An arginine on a strand, with a glycine-rich stretch just before it and a threonine and a leucine nearby, is the most distinctive residue of this site. The target is an RNA-binding protein from Paracoccaceae, or possibly one domain of it, and the binder is a helical minibinder of 67 residues.

Target sequence: MAETPEPQALRLDKWLFHIRAFKTRGLAAARIEGGGVRVNGQPVRKPGRSIRPGDQITLSAKGQLRALRVIGLGVRRGPASEAQALYEDLDEG

Starting binder sequence: SERERKKAEVQEKLALARILLARGEAEAVIKTMVEAFNIINEVNDDEGFAELMEVVAAFHRYLRENQ

Modelled complex:
């Protein structure tokens, strides 16, 4: 029988990289460590903070304030259409 | 203290954002909200964050009503 180990959480820095909020994972980590990201309303400074589908992420990036709901975690940083499927951007209505 | 000065600055920026929103100055609202968010996170101003999210909701309503 095949086993399919499915991660139920992903590091915050990796997820932000998967959704293309930052060009590199290192830039995502730096933003988190600098205090620019909140998870479910709480400040988070650990890039390795685990997040799960349903979490809300608030951040500033590219001169915009974004409030995102996590839809999926992703397996890679893919093209923009794949990245957009991983979140719901409430600012776009 | 520096923290209290920064929290006062957050309140000033949120008040300004509401004024700018009432005037329909959408780009200025966004810039001001981002500035407030950065200070909020610098000093962990949870009260300021809750107020910022109310401004974000008001801005969303404005955008829906004015597109």
């Amino acid at each position: 029988m095949a086993e399919t180990p499915e991660p139920q959480a992903l590091r915050l820095d990796k997820w932000l990289f998967h959704i293309r909020a930052f060009k590199t994972r290192g830039l995502a980590a730096a933003r988190i460590e600098g205090g620019g990201v909140r998870v479910n309303g709480q400040p988070v400074r650990k890039p390795g903070r685990s997040i799960r589908p349903g979490d809300q992420i608030t951040l500033s990036a590219k001169g915009q304030l974004r409030a995102l709901r996590v839809i999926g975690l992703g397996v890679r940083r893919g093209p923009a259409s794949e990245a957009q499927a991983l979140y719901e951007d409430l600012d776009e209505g | 203290s520096e923290r209290e000065r920064k929290k006062a600055e957050v309140q000033e920026k949120l008040a300004l954002a509401r004024i700018l929103l009432a005037r329909g100055e959408a780009e200025a609202v966004i810039k001001t909200m981002v500035e407030a968010f950065n200070i909020i996170n610098e000093v962990n101003d949870d009260e300021g964050f809750a107020e910022l999210m109310e401004v974000v909701a008001a801005f969303h309503r404005y955008l829906r009503e004015n597109q």

All structures, and all gains, losses and neutral effects, are computational estimates rather than measurements. Each mutant is made from and compared with the reference, meaning the best design so far. The starting binder, which faces the target with helices 2 and 3, is the first reference.

The first mutant is I30→E/F49→R. In the reference, I30 on helix 2 rests against target Q64, and F49 on helix 3 lies against target R38, G41 and T58. The predicted binding outlook is strongly negative, and neither edit is kept. The mutant cannot be placed reliably on the target, so its contacts are unknown. An arginine beside target R38 may be repelled, but the effects of the two edits cannot be separated.

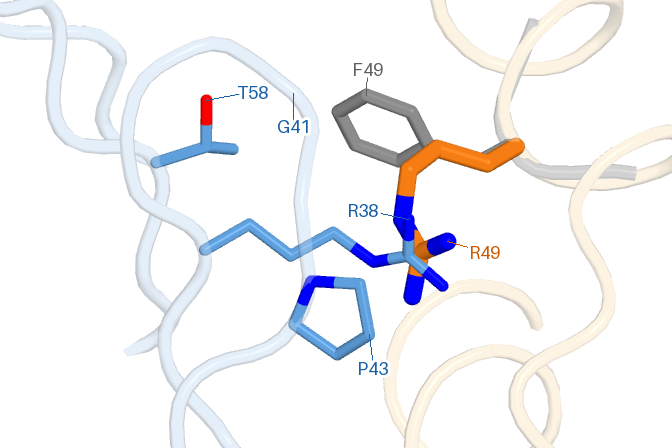
F49→R, laid onto the earlier design's pose near target R38, G41, P43 and T58, with the old side chain gray, the new one orange and target residues blue. Throughout, dashed lines are the polar contacts of just the one model drawn; a bond that most other predictions lack is treated as absent in the text.

N38→F/E42→A changes two helix 2 residues that only graze the target, N38 at target S60 and E42 at target R45. Set against the reference, its predicted binding is judged far better, and both edits are carried forward. F38 covers target G35, G36 and S60, while A42 remains marginal. Binder N41 also gains contact with target P43, and F49 loses target G41. Glycines leave their backbone exposed to a flat ring, which makes F38 a plausible contributor, although this mutant does not isolate it.

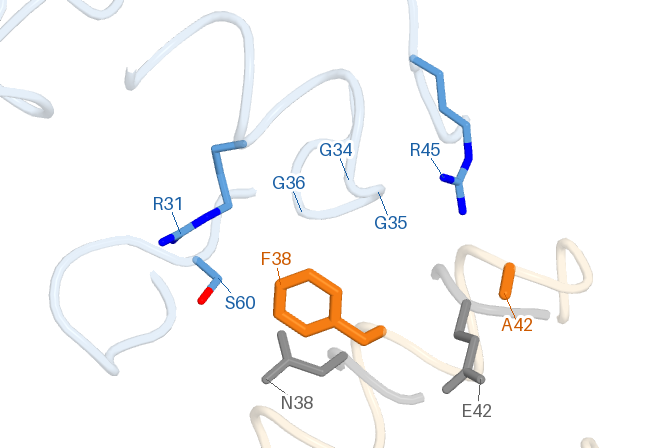
N38→F/E42→A, with target R31, G34, G35, G36, R45 and S60.

F37→M replaces a helix 2 ring that is seated among target G36, R38, T58, L59, S60 and L65. The mutant is predicted to bind much less tightly than the reference, so F37 stays. No dependable model of the complex emerges. Methionine is hydrophobic too, but its flexible chain probably cannot fill this broad patch as a rigid ring does.

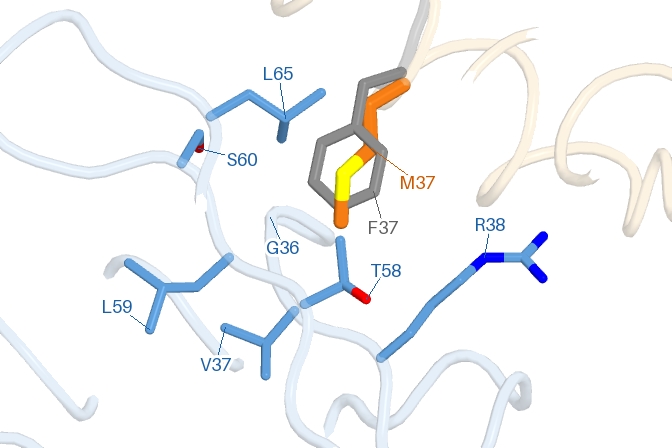
F37→M among target G36, R38, T58, L59, S60 and L65.

F38→L/F49→W alters the ring lying over target G35, G36 and S60, together with the ring against target R38 and T58. Modelling suggests that the binder loses much of its affinity, and the reference stands. The bound arrangement is too uncertain to interpret. Leucine may cover the glycines poorly, tryptophan may be too bulky beside target R38, or both may apply.

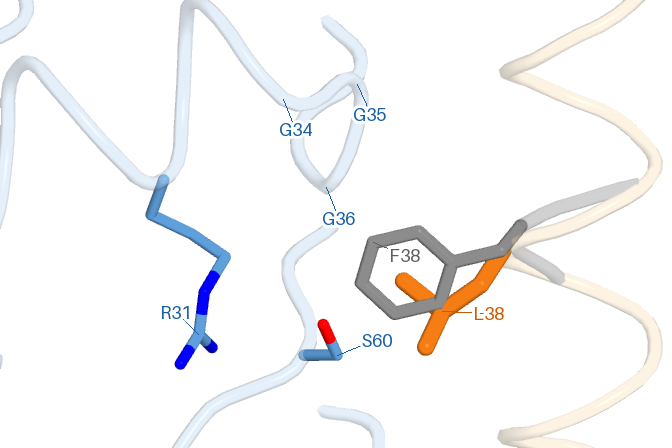
The F38→L edit near target R31, G34, G35, G36 and S60.

N41→D puts an acid in place of a helix 2 amide that hydrogen-bonds to target R38 and the backbone of target G35, and also touches target P43. With this edit, the binder's hold is expected to loosen sharply, so N41 is retained. The model settles on no trustworthy placement. Although aspartate might seem a natural partner for arginine, its side chain cannot donate a hydrogen bond, which the G35 backbone probably requires.

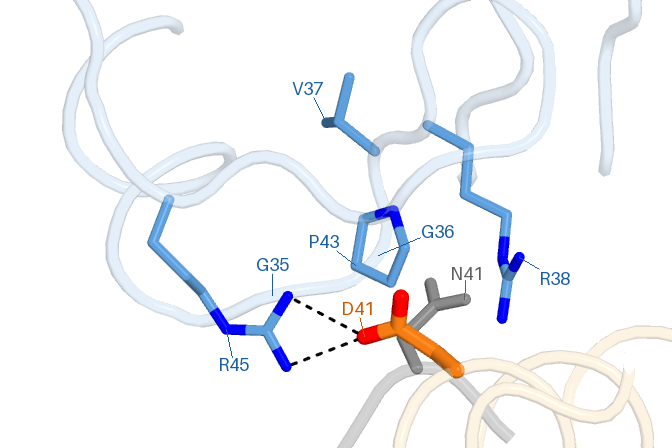
N41→D beside target G35, R38, P43 and R45.

I40→W enlarges a helix 2 residue that makes only glancing contact with target R38. Computed affinity is far lower than that of the reference, and the edit is dropped. There is no reliable complex to inspect, and the slight original contact does not explain so large a loss. The indole may crowd neighboring interface residues or disturb the packing of the binder's own helices.

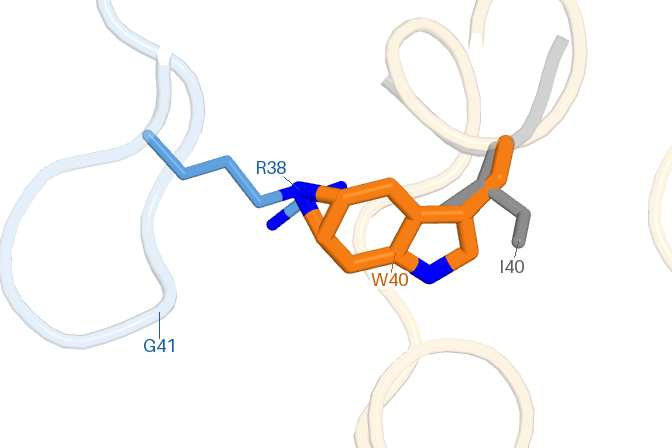
I40→W with target R38 and G41.

V56→H changes a helix 3 residue that just reaches target L65. The modelled outlook for binding is positive, and this mutant becomes the reference. H56 sits against target L65 and D91 and forms a hydrogen bond with D91. Elsewhere, binder I30 gains contact with target Q64, while V34 loses contact with target L65. The longer side chain appears to span a gap that valine leaves, offering a ring face to the leucine and a polar edge to the aspartate.

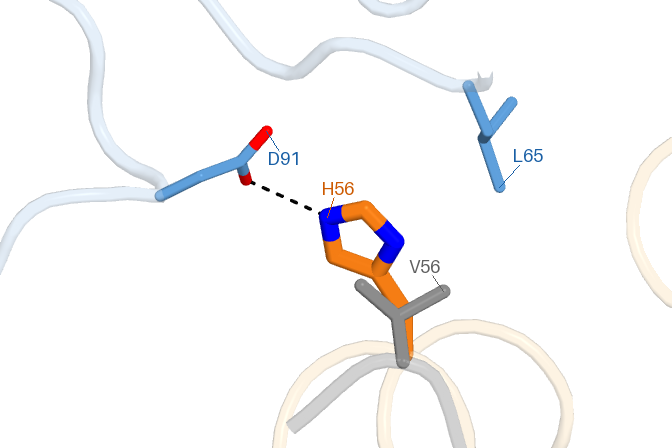
V56→H with target L65 and D91.

F37→L places a branched aliphatic side chain where the ring contacts target G36, R38, T58, L59, S60 and L65. In the computed comparison, its binding is judged far worse, and the reference is unchanged. Of those partners, L37 keeps only G36. Taken with the methionine result, this suggests that the position needs the reach and flat shape of phenylalanine as well as its hydrophobicity.

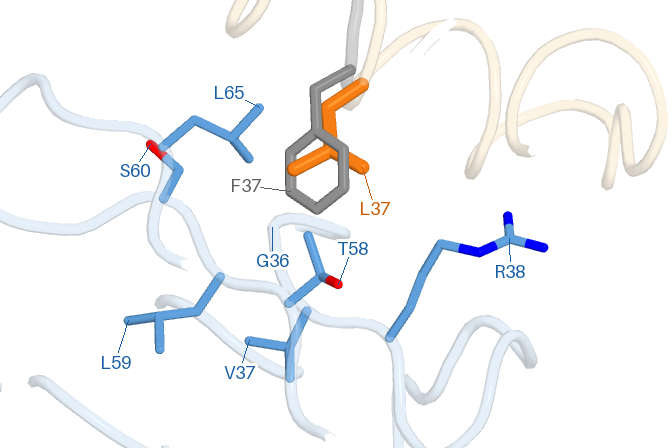
F37→L among target G36, R38, T58, L59, S60 and L65.

A42→E restores the starting residue at a position where alanine scarcely meets target R45. The mutant is predicted to bind about as tightly as the reference, which keeps A42. E42 likewise only brushes R45 and forms no salt bridge despite its opposite charge. Because this reversal is neutral, the earlier gain from N38→F/E42→A most likely belongs to F38.

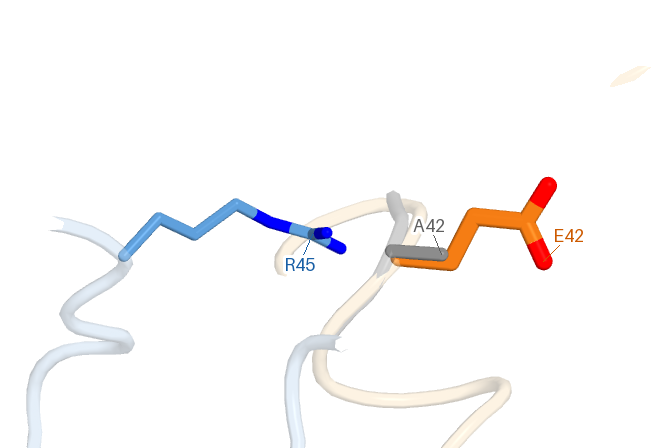
A42→E beside target R45.

I30→R swaps the hydrophobic side chain resting on target Q64 for a long, charged one. Modelling suggests that the binder gains affinity, and R30 is carried forward. The arginine only skims target G63 and Q64, while binder V34 regains its contact with target L65. The direct contacts do not explain the gain. A flexible polar residue may suit this edge of the interface better, or may let helix 2 settle slightly differently.

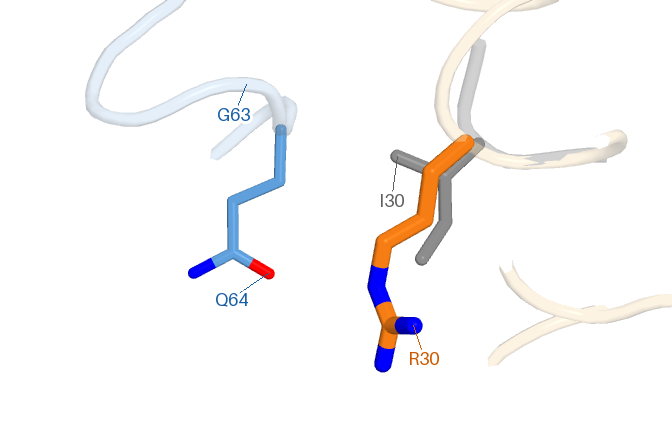
I30→R near target G63 and Q64.

N41→H/D46→E alters two polar partners of target R38. Binder N41 hydrogen-bonds to it and to the target G35 backbone, and D46 on helix 3 forms a salt bridge with it. With both edits present, the binder's hold is expected to loosen greatly, and neither is kept. H41 preserves the bond to G35 and touches target P43 but no longer engages R38, while E46 merely grazes target Q42. Binder F49 gains target G41, and V34 loses target L65. Leaving R38 without these partners is the likely cost, though each edit's share is unknown.

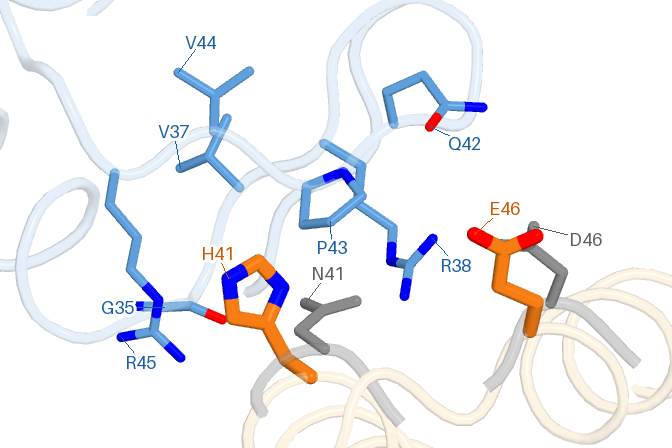
N41→H/D46→E with target G35, R38, Q42, P43 and R45.

R30→K keeps the positive charge at a position in light contact with target G63 and Q64. Predicted affinity is similar to that of the reference, so R30 remains. K30 lies more fully against Q64, with no evident benefit. The guanidinium group of arginine therefore seems to have no special role here.

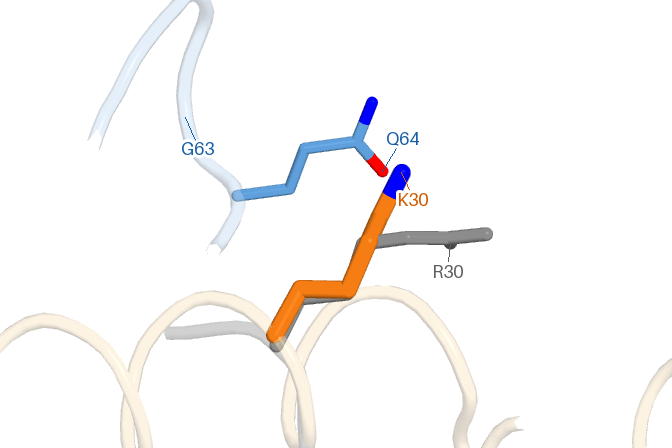
R30→K near target G63 and Q64.

R30→Q removes the charge from the same residue at the fringe of target G63 and Q64. The computed binding outlook is neutral, and the reference is retained. Q30 contacts target Q64 and hydrogen-bonds to the backbone of target L65, and binder F37 picks up target V37. These added contacts bring no clear advantage. Since arginine, lysine and glutamine fare alike, a long polar side chain probably matters more than a positive charge.

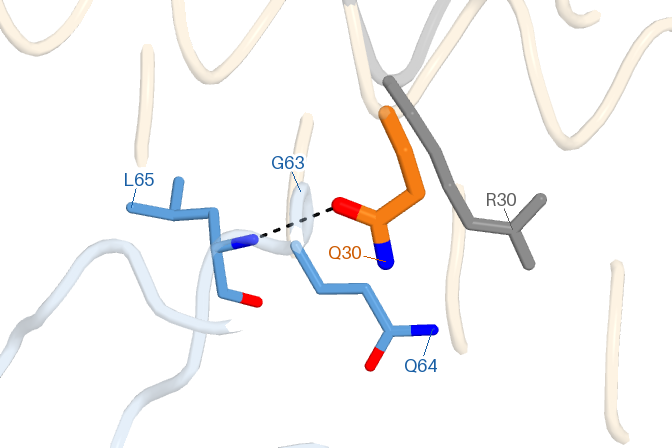
R30→Q near target G63, Q64 and L65.

F38→Y adds a hydroxyl to the ring that, in the current reference, covers target R31, G35, G36 and S60. Its modelled binding is judged equivalent, and F38 stays. Y38 still lies across G35, G36 and S60, although the contact with R31 lapses. The ring over the glycines appears to be the important feature, with the hydroxyl simply tolerated.

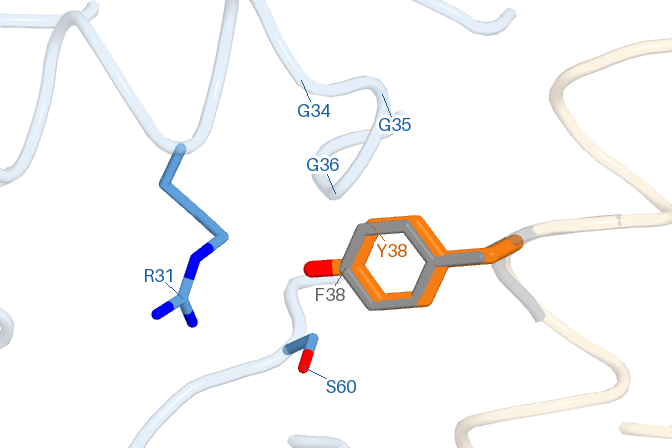
F38→Y with target R31, G34, G35, G36 and S60.

H56→Y exchanges the ring that touches target L65 and hydrogen-bonds to target D91 for a larger one. The complex is predicted to be about as tight as the reference complex, so H56 is kept. Y56 contacts target L65, R66, A67 and D91, and its hydrogen bond goes to the A67 backbone instead. Either polar ring seems able to bridge this gap, and the wider footprint adds no apparent value.

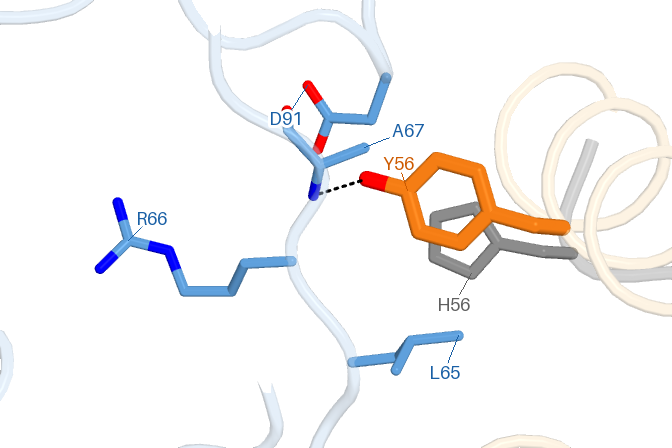
H56→Y with target L65, R66, A67 and D91.

F38→M/F49→P removes two rings, one over target R31, G35, G36 and S60 and the other against target R38 and T58. Modelling indicates that the binder loses affinity, and both edits are discarded. M38 reaches only the two glycines, and P49 only target R38. Binder N44 also loses target P43, and the salt bridge from D46 to target R38 disappears. Proline may distort helix 3 near D46, but thinner coverage by methionine could contribute as well.

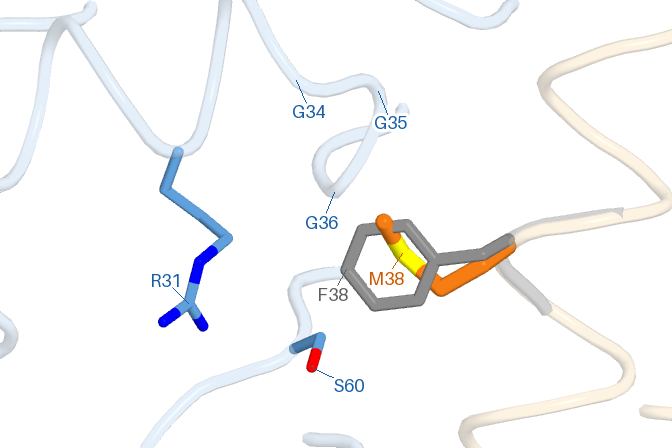
The F38→M edit with target R31, G34, G35, G36 and S60.

F38→L, now on its own, replaces the ring spanning target R31, G35, G36 and S60. With leucine there, the binder's hold is expected to loosen, and the reference keeps F38. L38 makes only faint contact with G35, G36 and S60, consistent with a branched side chain fitting poorly against flat backbone. The loss is smaller than for F38→L/F49→W, which hints that W49 carries its own cost, although the two mutants have different references.

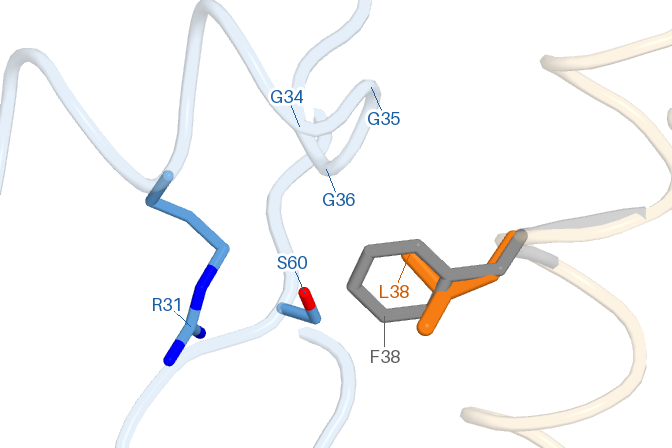
F38→L with target R31, G34, G35, G36 and S60.

E12→R reverses a charge on helix 1, at a residue with no persistent contact with the target. Computed affinity is about the same as that of the reference, and the edit is not adopted. R12 makes no lasting contact either, so the position is probably too remote for its charge to matter.

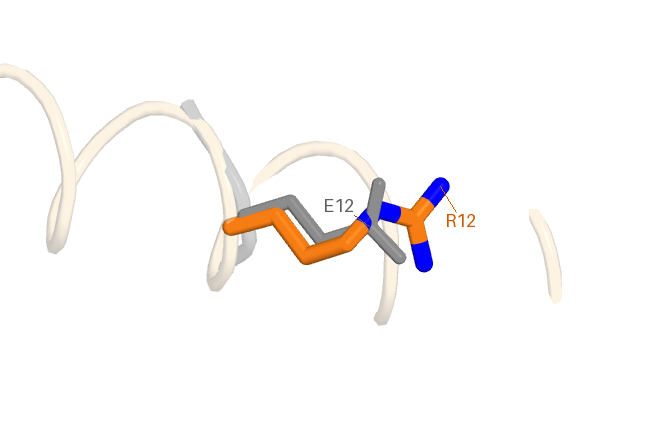
E12→R, with no target residue close enough to be drawn.

The best design overall carries I30→R/N38→F/E42→A/V56→H. It is predicted to bind far better than the starting binder, and its interface is modelled with confidence.

Final binder sequence: SERERKKAEVQEKLALARILLARGEAEAVRKTMVEAFFIINAVNDDEGFAELMEVHAAFHRYLRENQ

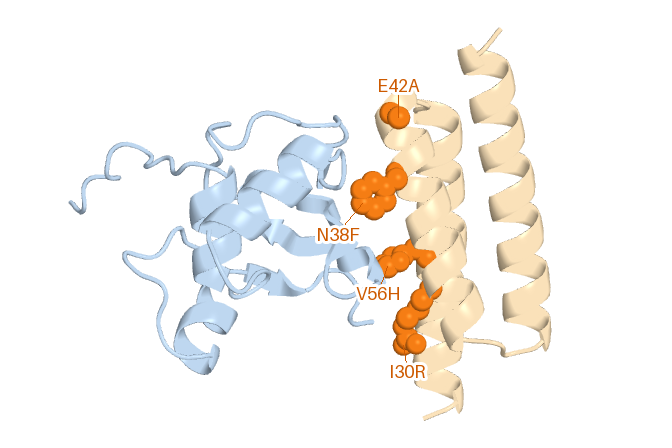
The whole final complex, with the target pale blue, the binder pale orange and the side chains that differ from the start as orange spheres.

For this target, the predictions favor two adjacent aromatic rings on binder helix 2. F37 fills the patch formed by target G36, R38, T58, L59, S60 and L65, and either phenylalanine or tyrosine at binder position 38 covers target G35, G36 and S60. They also favor surrounding target R38 with a hydrogen bond from N41, a salt bridge from D46 and the ring of F49, with N41 also bonding to the target G35 backbone. The evidence for D46 and F49 is less direct, since both are changed only alongside other edits.

Toward the edges, the models prefer a hydrogen-bonding ring, histidine or tyrosine, at binder position 56 near target L65 and D91, and arginine, lysine or glutamine at binder position 30. Binder positions 12 and 42 are indifferent to the edits examined. The predictions argue against aliphatic replacements for F37 or F38, aspartate in place of N41 and tryptophan in place of I40. With less certainty, they also disfavor arginine, tryptophan or proline in place of F49, and combinations that strip target R38 of its polar partners.